# Mutating a nanobody against an HTH cro/C1-type protein

The target is an HTH cro/C1-type domain-containing protein from the Microgenomates group.

Target sequence: MNNKIKWVSHEKLKSDLMKDPEFRREYDALQPEFEIAEQIIKARIERKISQAELAKRMKTGQAVVSRLEGANGSPSLALLKRLARALGIKLQLTIQ

Starting nanobody, numbered sequentially along the chain: EVQLVESGGGLVQAGGSLRLSCVASGITPLSLFMAWYRQPPGNERDWVATILGSSTRYADSVKGRFTVSRDNAKNTLYLQMNSLEPEDTATYYCWDGIRNIWGQGTLVTVSS

Predicted starting complex, target first:
Amino acid sequence: MNNKIKWVSHEKLKSDLMKDPEFRREYDALQPEFEIAEQIIKARIERKISQAELAKRMKTGQAVVSRLEGANGSPSLALLKRLARALGIKLQLTIQ
Amino acid sequence: EVQLVESGGGLVQAGGSLRLSCVASGITPLSLFMAWYRQPPGNERDWVATILGSSTRYADSVKGRFTVSRDNAKNTLYLQMNSLEPEDTATYYCWDGIRNIWGQGTLVTVSS
């Protein structure tokens, strides 16, 4: 398939969905999980580490890392600490 | 590292039905936030349906005719399309809202 696909920005897509108040409420309820997942994906990719390698460093299964990066559940603080140590990063909580 | 693959497109008569599938590569679970978009010929990509956890939402143009669902055991996102109209002709894409990745698309052509 050689056809070019028009890129639709992530922000445009989310902005359109957030016009619906019910979607906005549901998204906001899960925003911490989404933000955790997005930051972990970014940190891992920047360090050129696979999900399997991260799981190895955390002494856990790859399925655990994969579920975390898909925002498929609420990780424990203990799990996040192990992840931070494995990536060499600091956890920081910002409340607005 | 994660790739999305859509399938199930084809040619169908108006009033017919199709079920589209979207899978992630390997054994990677789909993210909690997934959506279907479509791009009609010569037009911009339009939102069709969203699944956020178990909650679903639809564009007005497809409400009542299309159903988005998820089978976690098969790690597959579905779009069941009923009562298809020629205006539904488009390339359909799945989108992972957490990983911000798109599939390659699957073409649906609805003839009158």
């Amino acid at each position: 398939m050689n056809n070019k696909i028009k890129w639709v920005s992530h922000e445009k897509l989310k902005s359109d969905l957030m016009k619906d108040p019910e979607f906005r409420r549901e998204y906001d309820a899960l925003q911490p999980e989404f933000e955790i997942a997005e930051q972990i994906i970014k940190a891992r990719i920047e360090r050129k580490i696979s999900q399997a390698e991260l799981a190895k460093r955390m002494k856990t299964g790859q399925a655990v890392v994969s579920r975390l990066e898909g925002a498929n559940g609420s990780p424990s603080l203990a799990l996040l600490k192990r992840l931070a140590r494995a990536l060499g990063i600091k956890l920081q909580l910002t409340i607005q | 590292e994660v790739q999305l693959v859509e399938s199930g497109g084809g040619l169908v008569q108006a009033g017919g039905s199709l079920r589209l599938s979207c899978v992630a590569s390997g054994i990677t679970p789909l993210s909690l936030f997934m959506a279907w978009y479509r791009q009609p010929p010569g037009n911009e990509r339009d939102w069709v349906a969203t699944i956020l956890g178990s909650s679903t939402r639809y564009a007005d143009s497809v409400k009542g005719r299309f159903t988005v669902s998820r089978d976690n055991a098969k790690n597959t996102l579905y779009l069941q399309m009923n009562s298809l109209e020629p205006e539904d002709t488009a390339t359909y894409y799945c989108w992972d809202g957490i990983r911000n990745i798109w599939g390659q698309g699957t073409l649906v052509t609805v003839s009158s």

Every structure and change in binding here is a computed prediction, not a measurement.

## Round 1: R57L/W95E

The R57L/W95E variant's predicted engagement with the target holds steady. In CDR2, leucine still touches target D20 but loses arginine's salt bridge to it and the contact with target F23. In CDR3, glutamate gives up tryptophan's contact with target L13 and adds a hydrogen bond to target H10, which may offset the losses. The starting design stays.

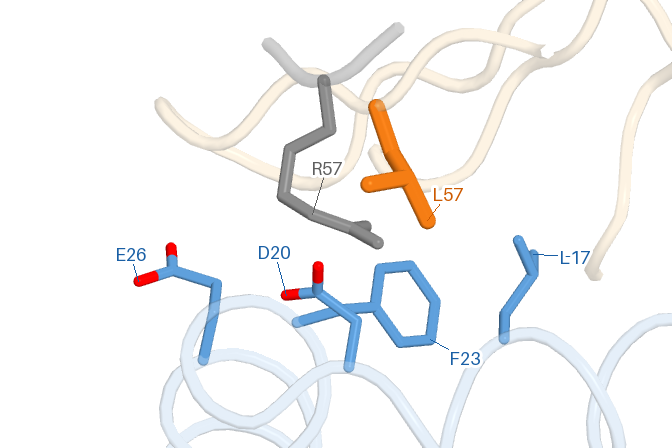
R57L near target L17, D20, F23 and E26, with the old side chain gray, the new one orange and the target's residues blue. Throughout, dashed lines are the polar contacts of just the one model drawn; only those that persist from model to model count as bonds in the text.

## Round 2: R57I/N100S

Evaluated computationally, R57I/N100S neither helps nor hurts binding. Isoleucine only grazes target D20, and the short serine in CDR3 loses asparagine's contact with target H10. The R57 salt bridge again looks dispensable, but neither mutation is kept.

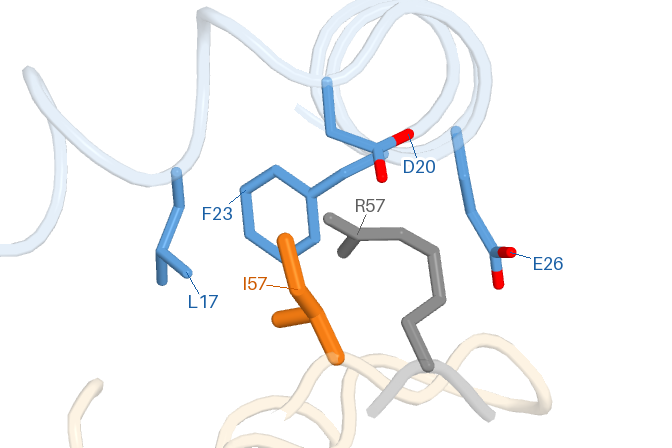
R57I beside target L17, D20, F23 and E26.

## Round 3: I98L/N100D

Here's my read on I98L/N100D: a large predicted loss in affinity. I98 had rested against target F34 and A71, and N100 against target H10, but the variant cannot be placed reliably. Without new contacts to inspect, I can't say whether the altered branching or the added charge matters. Both are dropped.

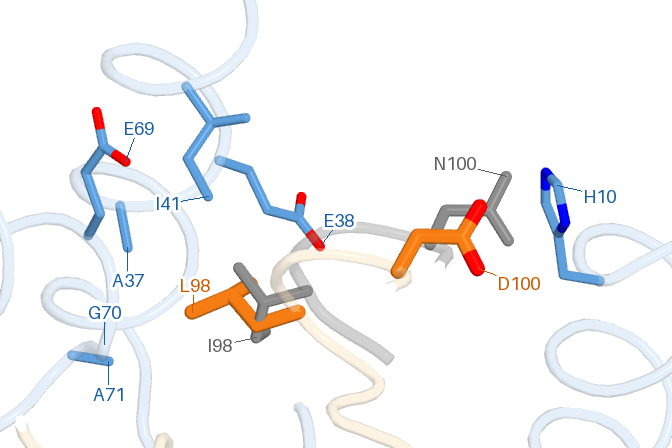
I98L/N100D with target H10, A37, E38, I41, E69, G70 and A71.

## Round 4: I27L/L32N

With I27L/L32N, predicted engagement intensifies. Both sit in CDR1, where position 27 has no lasting target contact before or after. N32 gives up leucine's packing against target L30 and F34, keeps the backbone hydrogen bond with target G70, and now touches target A71 and hydrogen-bonds to its backbone.

Exposed backbone suits a small polar partner, so N32 is the likelier contributor, though it is not tested alone. This becomes the best design so far.

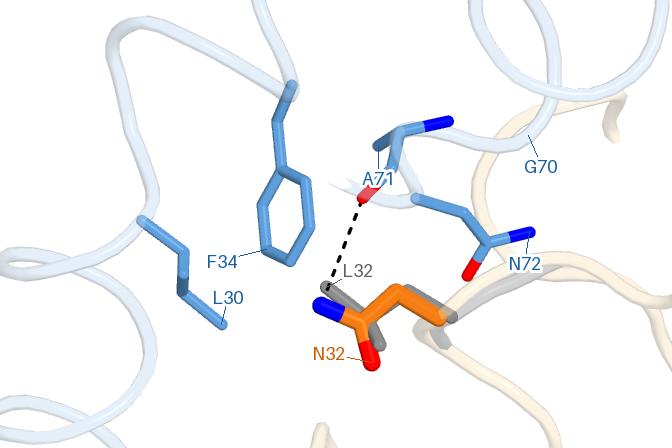
L32N among target L30, F34, G70, A71 and N72.

## Round 5: T50W/I98M

In the model, T50W/I98M hurts binding. Tryptophan in CDR2 extends threonine's contact with target F23 to E22, while methionine adds target G70 to F34 and A71. However, binder F33, W47 and L52 lose contact with target Y27, L17 and L30, respectively. The added bulk may disturb the neighboring hydrophobic packing, and the pair is discarded.

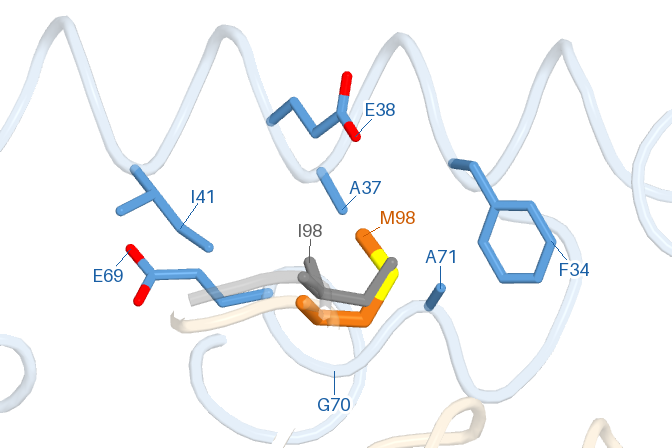
I98M near target F34, A37, E38, I41, E69, G70 and A71.

## Round 6: L30K/R99I

My read on L30K/R99I is no real difference in predicted affinity. Binder position 30 loses its backbone hydrogen bond to target N72, and the lysine only skims S66, E69 and G70. In CDR3, isoleucine trades arginine's bond to the target S66 backbone for hydrophobic contact with target I41.

The pose shifts, bringing binder V2 and L27 against target I45, which may compensate. Neither mutation is kept.

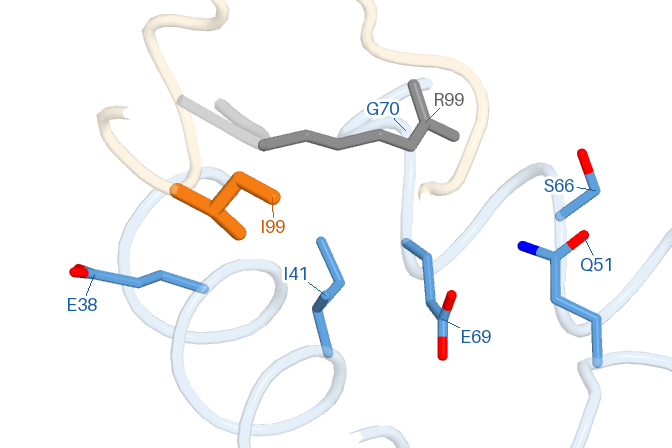
R99I with target E38, I41, Q51, S66, E69 and G70.

## Round 7: G97R/R99N

The G97R/R99N variant's predicted engagement fades. In CDR3, glycine's backbone had hydrogen-bonded to target H10. Arginine also bonds to that histidine, leans on it and forms a salt bridge with target E38. But the shorter N99 loses the bond to target S66, and binder N100 leaves H10.

Round 6 tolerated losing R99, so that alone is an incomplete explanation. The pair is set aside.

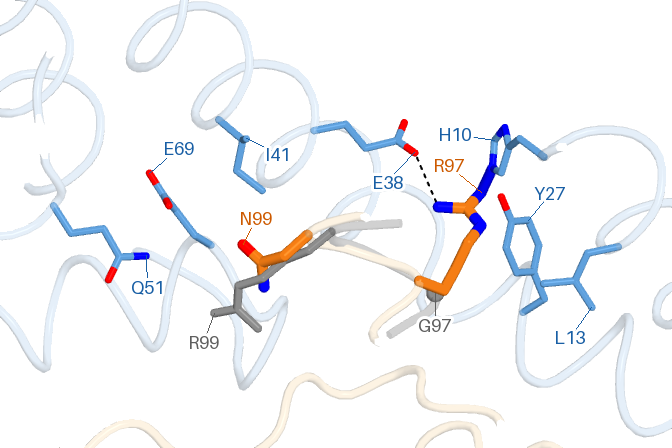
G97R/R99N near target H10, L13, Y27, E38, I41, Q51 and E69.

## Round 8: G97E/I98V

Modelled binding is neither helped nor hurt by G97E/I98V. Glutamate hydrogen-bonds to target H10 and forms a salt bridge with target K14, while valine keeps isoleucine's contacts and adds target G70. Binder W95 and W102 lose target L13, though W47 picks it up. The exchanges seem to balance, and the best design so far stands.

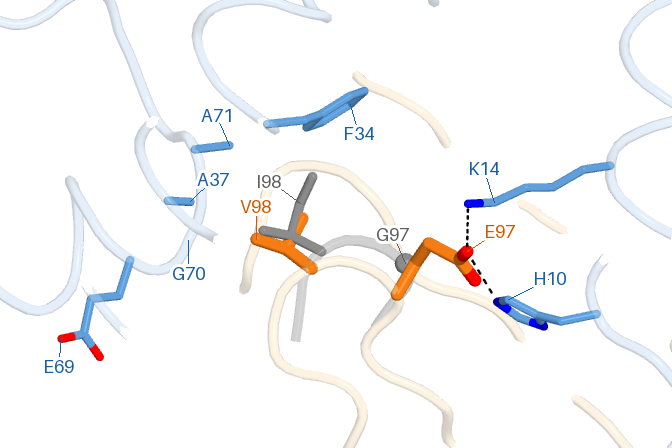
G97E/I98V with target H10, K14, F34, A37, E69, G70 and A71.

## Round 9: G97Y/N100D

For G97Y/N100D, my read is a predicted gain in affinity. Tyrosine keeps glycine's backbone hydrogen bond to target H10 and adds side-chain packing there. Aspartate touches H10 as asparagine did. Nearby, binder F33 takes up target L13 as Y37 and W102 release it.

An aromatic ring plausibly suits the histidine, although D100 may share the credit. Both mutations carry forward. N100D being acceptable here also casts some suspicion on I98L in round 3.

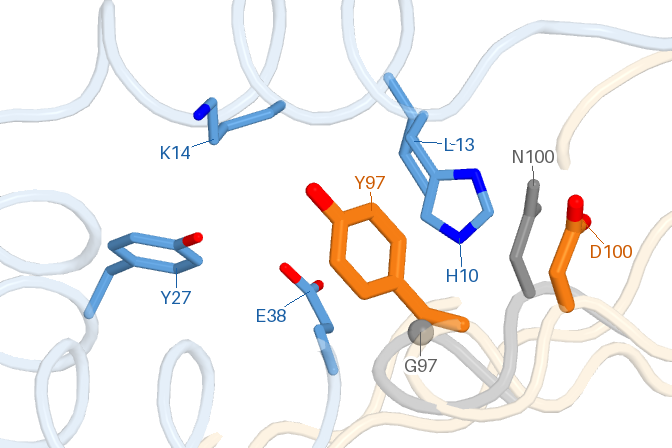
G97Y/N100D beside target H10, L13, K14, Y27 and E38.

## Round 10: L30I/T50D

Predicted engagement fades sharply with L30I/T50D. Binder L30 had a backbone hydrogen bond to target N72, and T50 lay against target L17, but no dependable pose emerges for the variant. Burying a charge beside leucine could be costly, though the branched isoleucine might also disturb CDR1. Neither is kept.

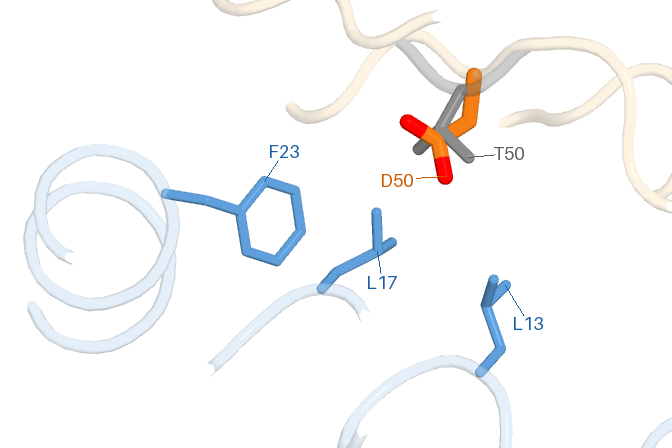
T50D overlaid on the earlier design's pose, with target L13, L17 and F23.

## Round 11: F33L/R57V

When modelled, F33L/R57V neither helps nor hurts binding. The smaller leucine in CDR1 retains target Y27 and F34 but no longer reaches L13, L17 or F23. Valine loses the salt bridge to target D20 yet still touches L17 and F23, perhaps keeping that hydrophobic surface adequately covered. The best design so far is unchanged.

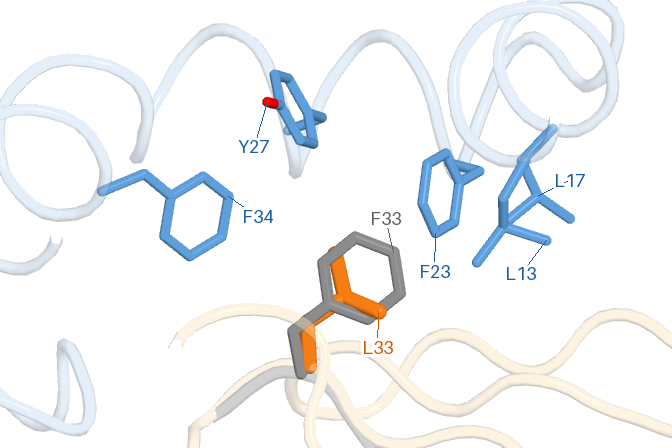
F33L among target L13, L17, F23, Y27 and F34.

## Round 12: T28I/N32P

I read T28I/N32P as a steep drop in predicted affinity. T28 only brushed target S66, whereas N32 hydrogen-bonded to the backbone of target G70 and A71. The variant's position on the target is unresolved. Proline lacks both a backbone NH and a polar side chain, making it the likelier cause, and the pair is dropped.

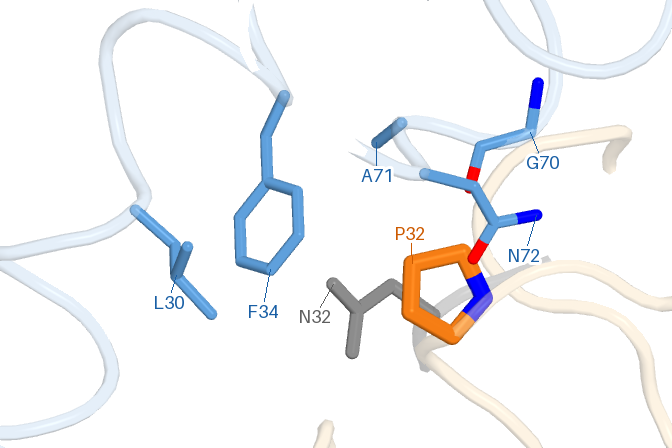
N32P overlaid on the earlier design's pose, with target L30, F34, G70, A71 and N72.

## Round 13: S31N/R99K

The S31N/R99K variant's expected engagement falls steeply. S31 in CDR1 had nestled against target G70, and R99 had bonded to the target S66 backbone. The model finds no convincing placement for the variant, and the old contacts don't explain why such modest substitutions cost so much. Both are discarded.

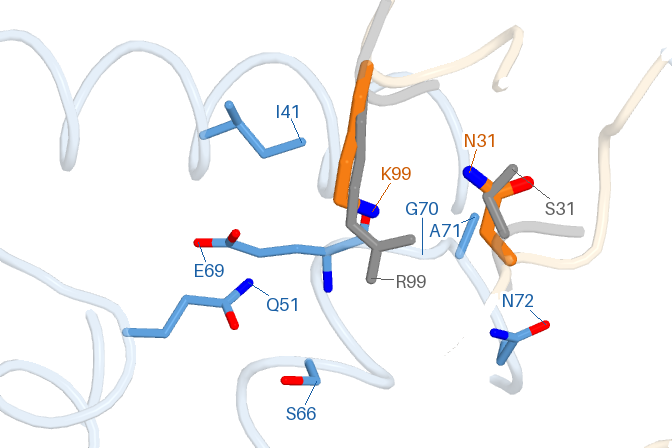
S31N/R99K overlaid on the earlier design's pose, with target I41, Q51, S66, E69, G70, A71 and N72.

## Round 14: P29S/S54D

Evaluation predicts that P29S/S54D helps binding. In CDR1, proline only grazed target S66, R67 and N72, while serine hydrogen-bonds to S66 through both backbone and side chain. Binder N32 and R99 add bonds to target N72 and S66, respectively, and binder E1 no longer sits near the like-charged target E69.

Position 54 in CDR2 has no stable target contact either way, so serine's hydrogen bonding is the more plausible explanation. Both mutations join the best design so far.

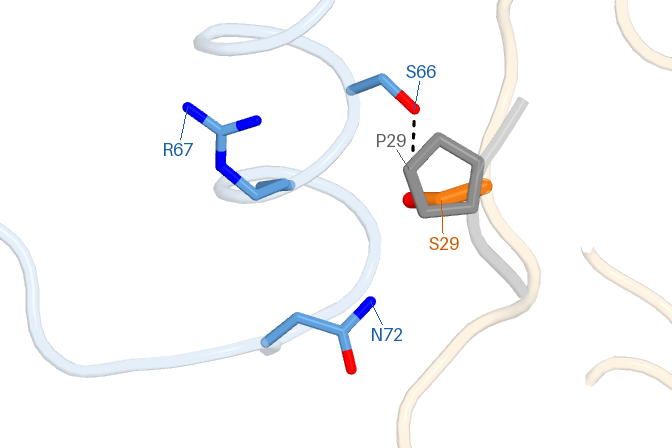
P29S beside target S66, R67 and N72.

## Round 15: S55Y/R57A

My read on S55Y/R57A is little change in predicted affinity. Alanine gives up arginine's salt bridges to target D20 and E26 and hardly reaches L17. Tyrosine, also in CDR2, trades serine's hydrogen bond to target E26 for one to D20 and spreads across E22, F23 and E26. It seems to cover for the missing arginine, but the pair is not kept.

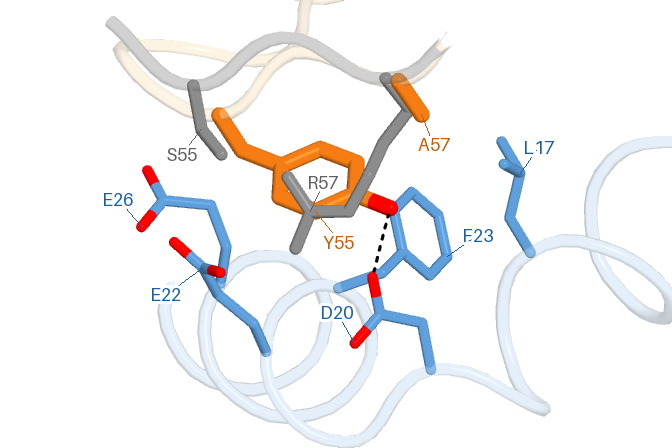
S55Y/R57A near target L17, D20, E22, F23 and E26.

## Round 16: S31D/R57Y

With S31D/R57Y, predicted engagement weakens. Aspartate touches target G70 as serine did, while tyrosine keeps target F23 but loses L17 and the salt bridges. Binder S29 also loses its hydrogen bonds to target S66. Other replacements for R57 were tolerated, so a disturbed CDR1 may be the larger problem, though neither mutation is isolated. Both are dropped.

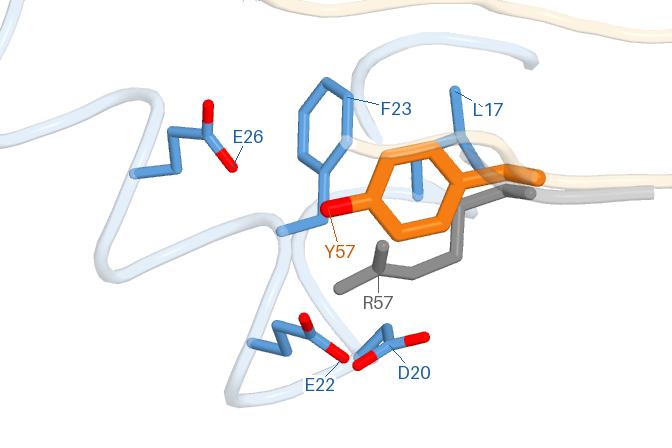
R57Y with target L17, D20, E22, F23 and E26.

## What this target wants from a binder

The best design overall comes from round 14 and carries I27L/P29S/L32N/S54D/G97Y/N100D. Its predicted binding is far better than the starting design's, with moderate confidence in the modelled interface.

Final sequence: EVQLVESGGGLVQAGGSLRLSCVASGLTSLSNFMAWYRQPPGNERDWVATILGDSTRYADSVKGRFTVSRDNAKNTLYLQMNSLEPEDTATYYCWDYIRDIWGQGTLVTVSS

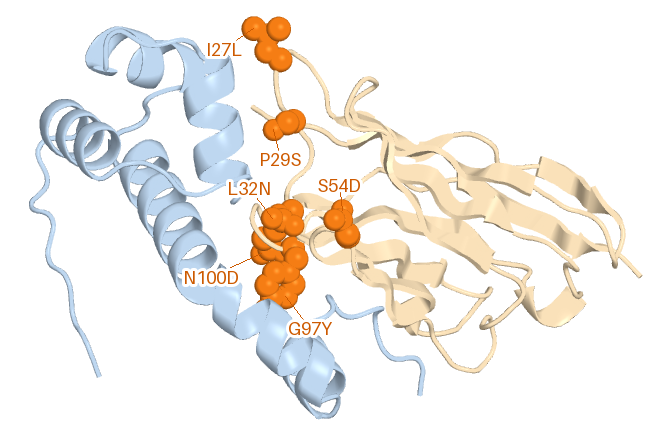
The whole final complex, with the target pale blue, the binder pale orange and side chains that differ from the start as orange spheres.

The predictions favor small polar residues where CDR1 meets target S66 and G70 through N72. Binder S29 and N32 supply hydrogen bonds there, supported by the L30 backbone and by R99 from CDR3.

Target L13, L17, F23, Y27 and F34 form a hydrophobic surface that suits the nonpolar side chains of binder F33, W47, L52 and I98. Around target H10, the predictions favor aromatic Y97, alongside W95 and D100. Binder R57 complements the acidic target D20 and E26, but smaller nonpolar residues fared about as well.

Since every mutation came in a pair, the cautions are inferences. The predictions argue against proline at binder position 32, bulk or negative charge at 50, and replacing S31. They also give little reason to chase salt bridges, since neither one added at position 97 came with better predicted binding.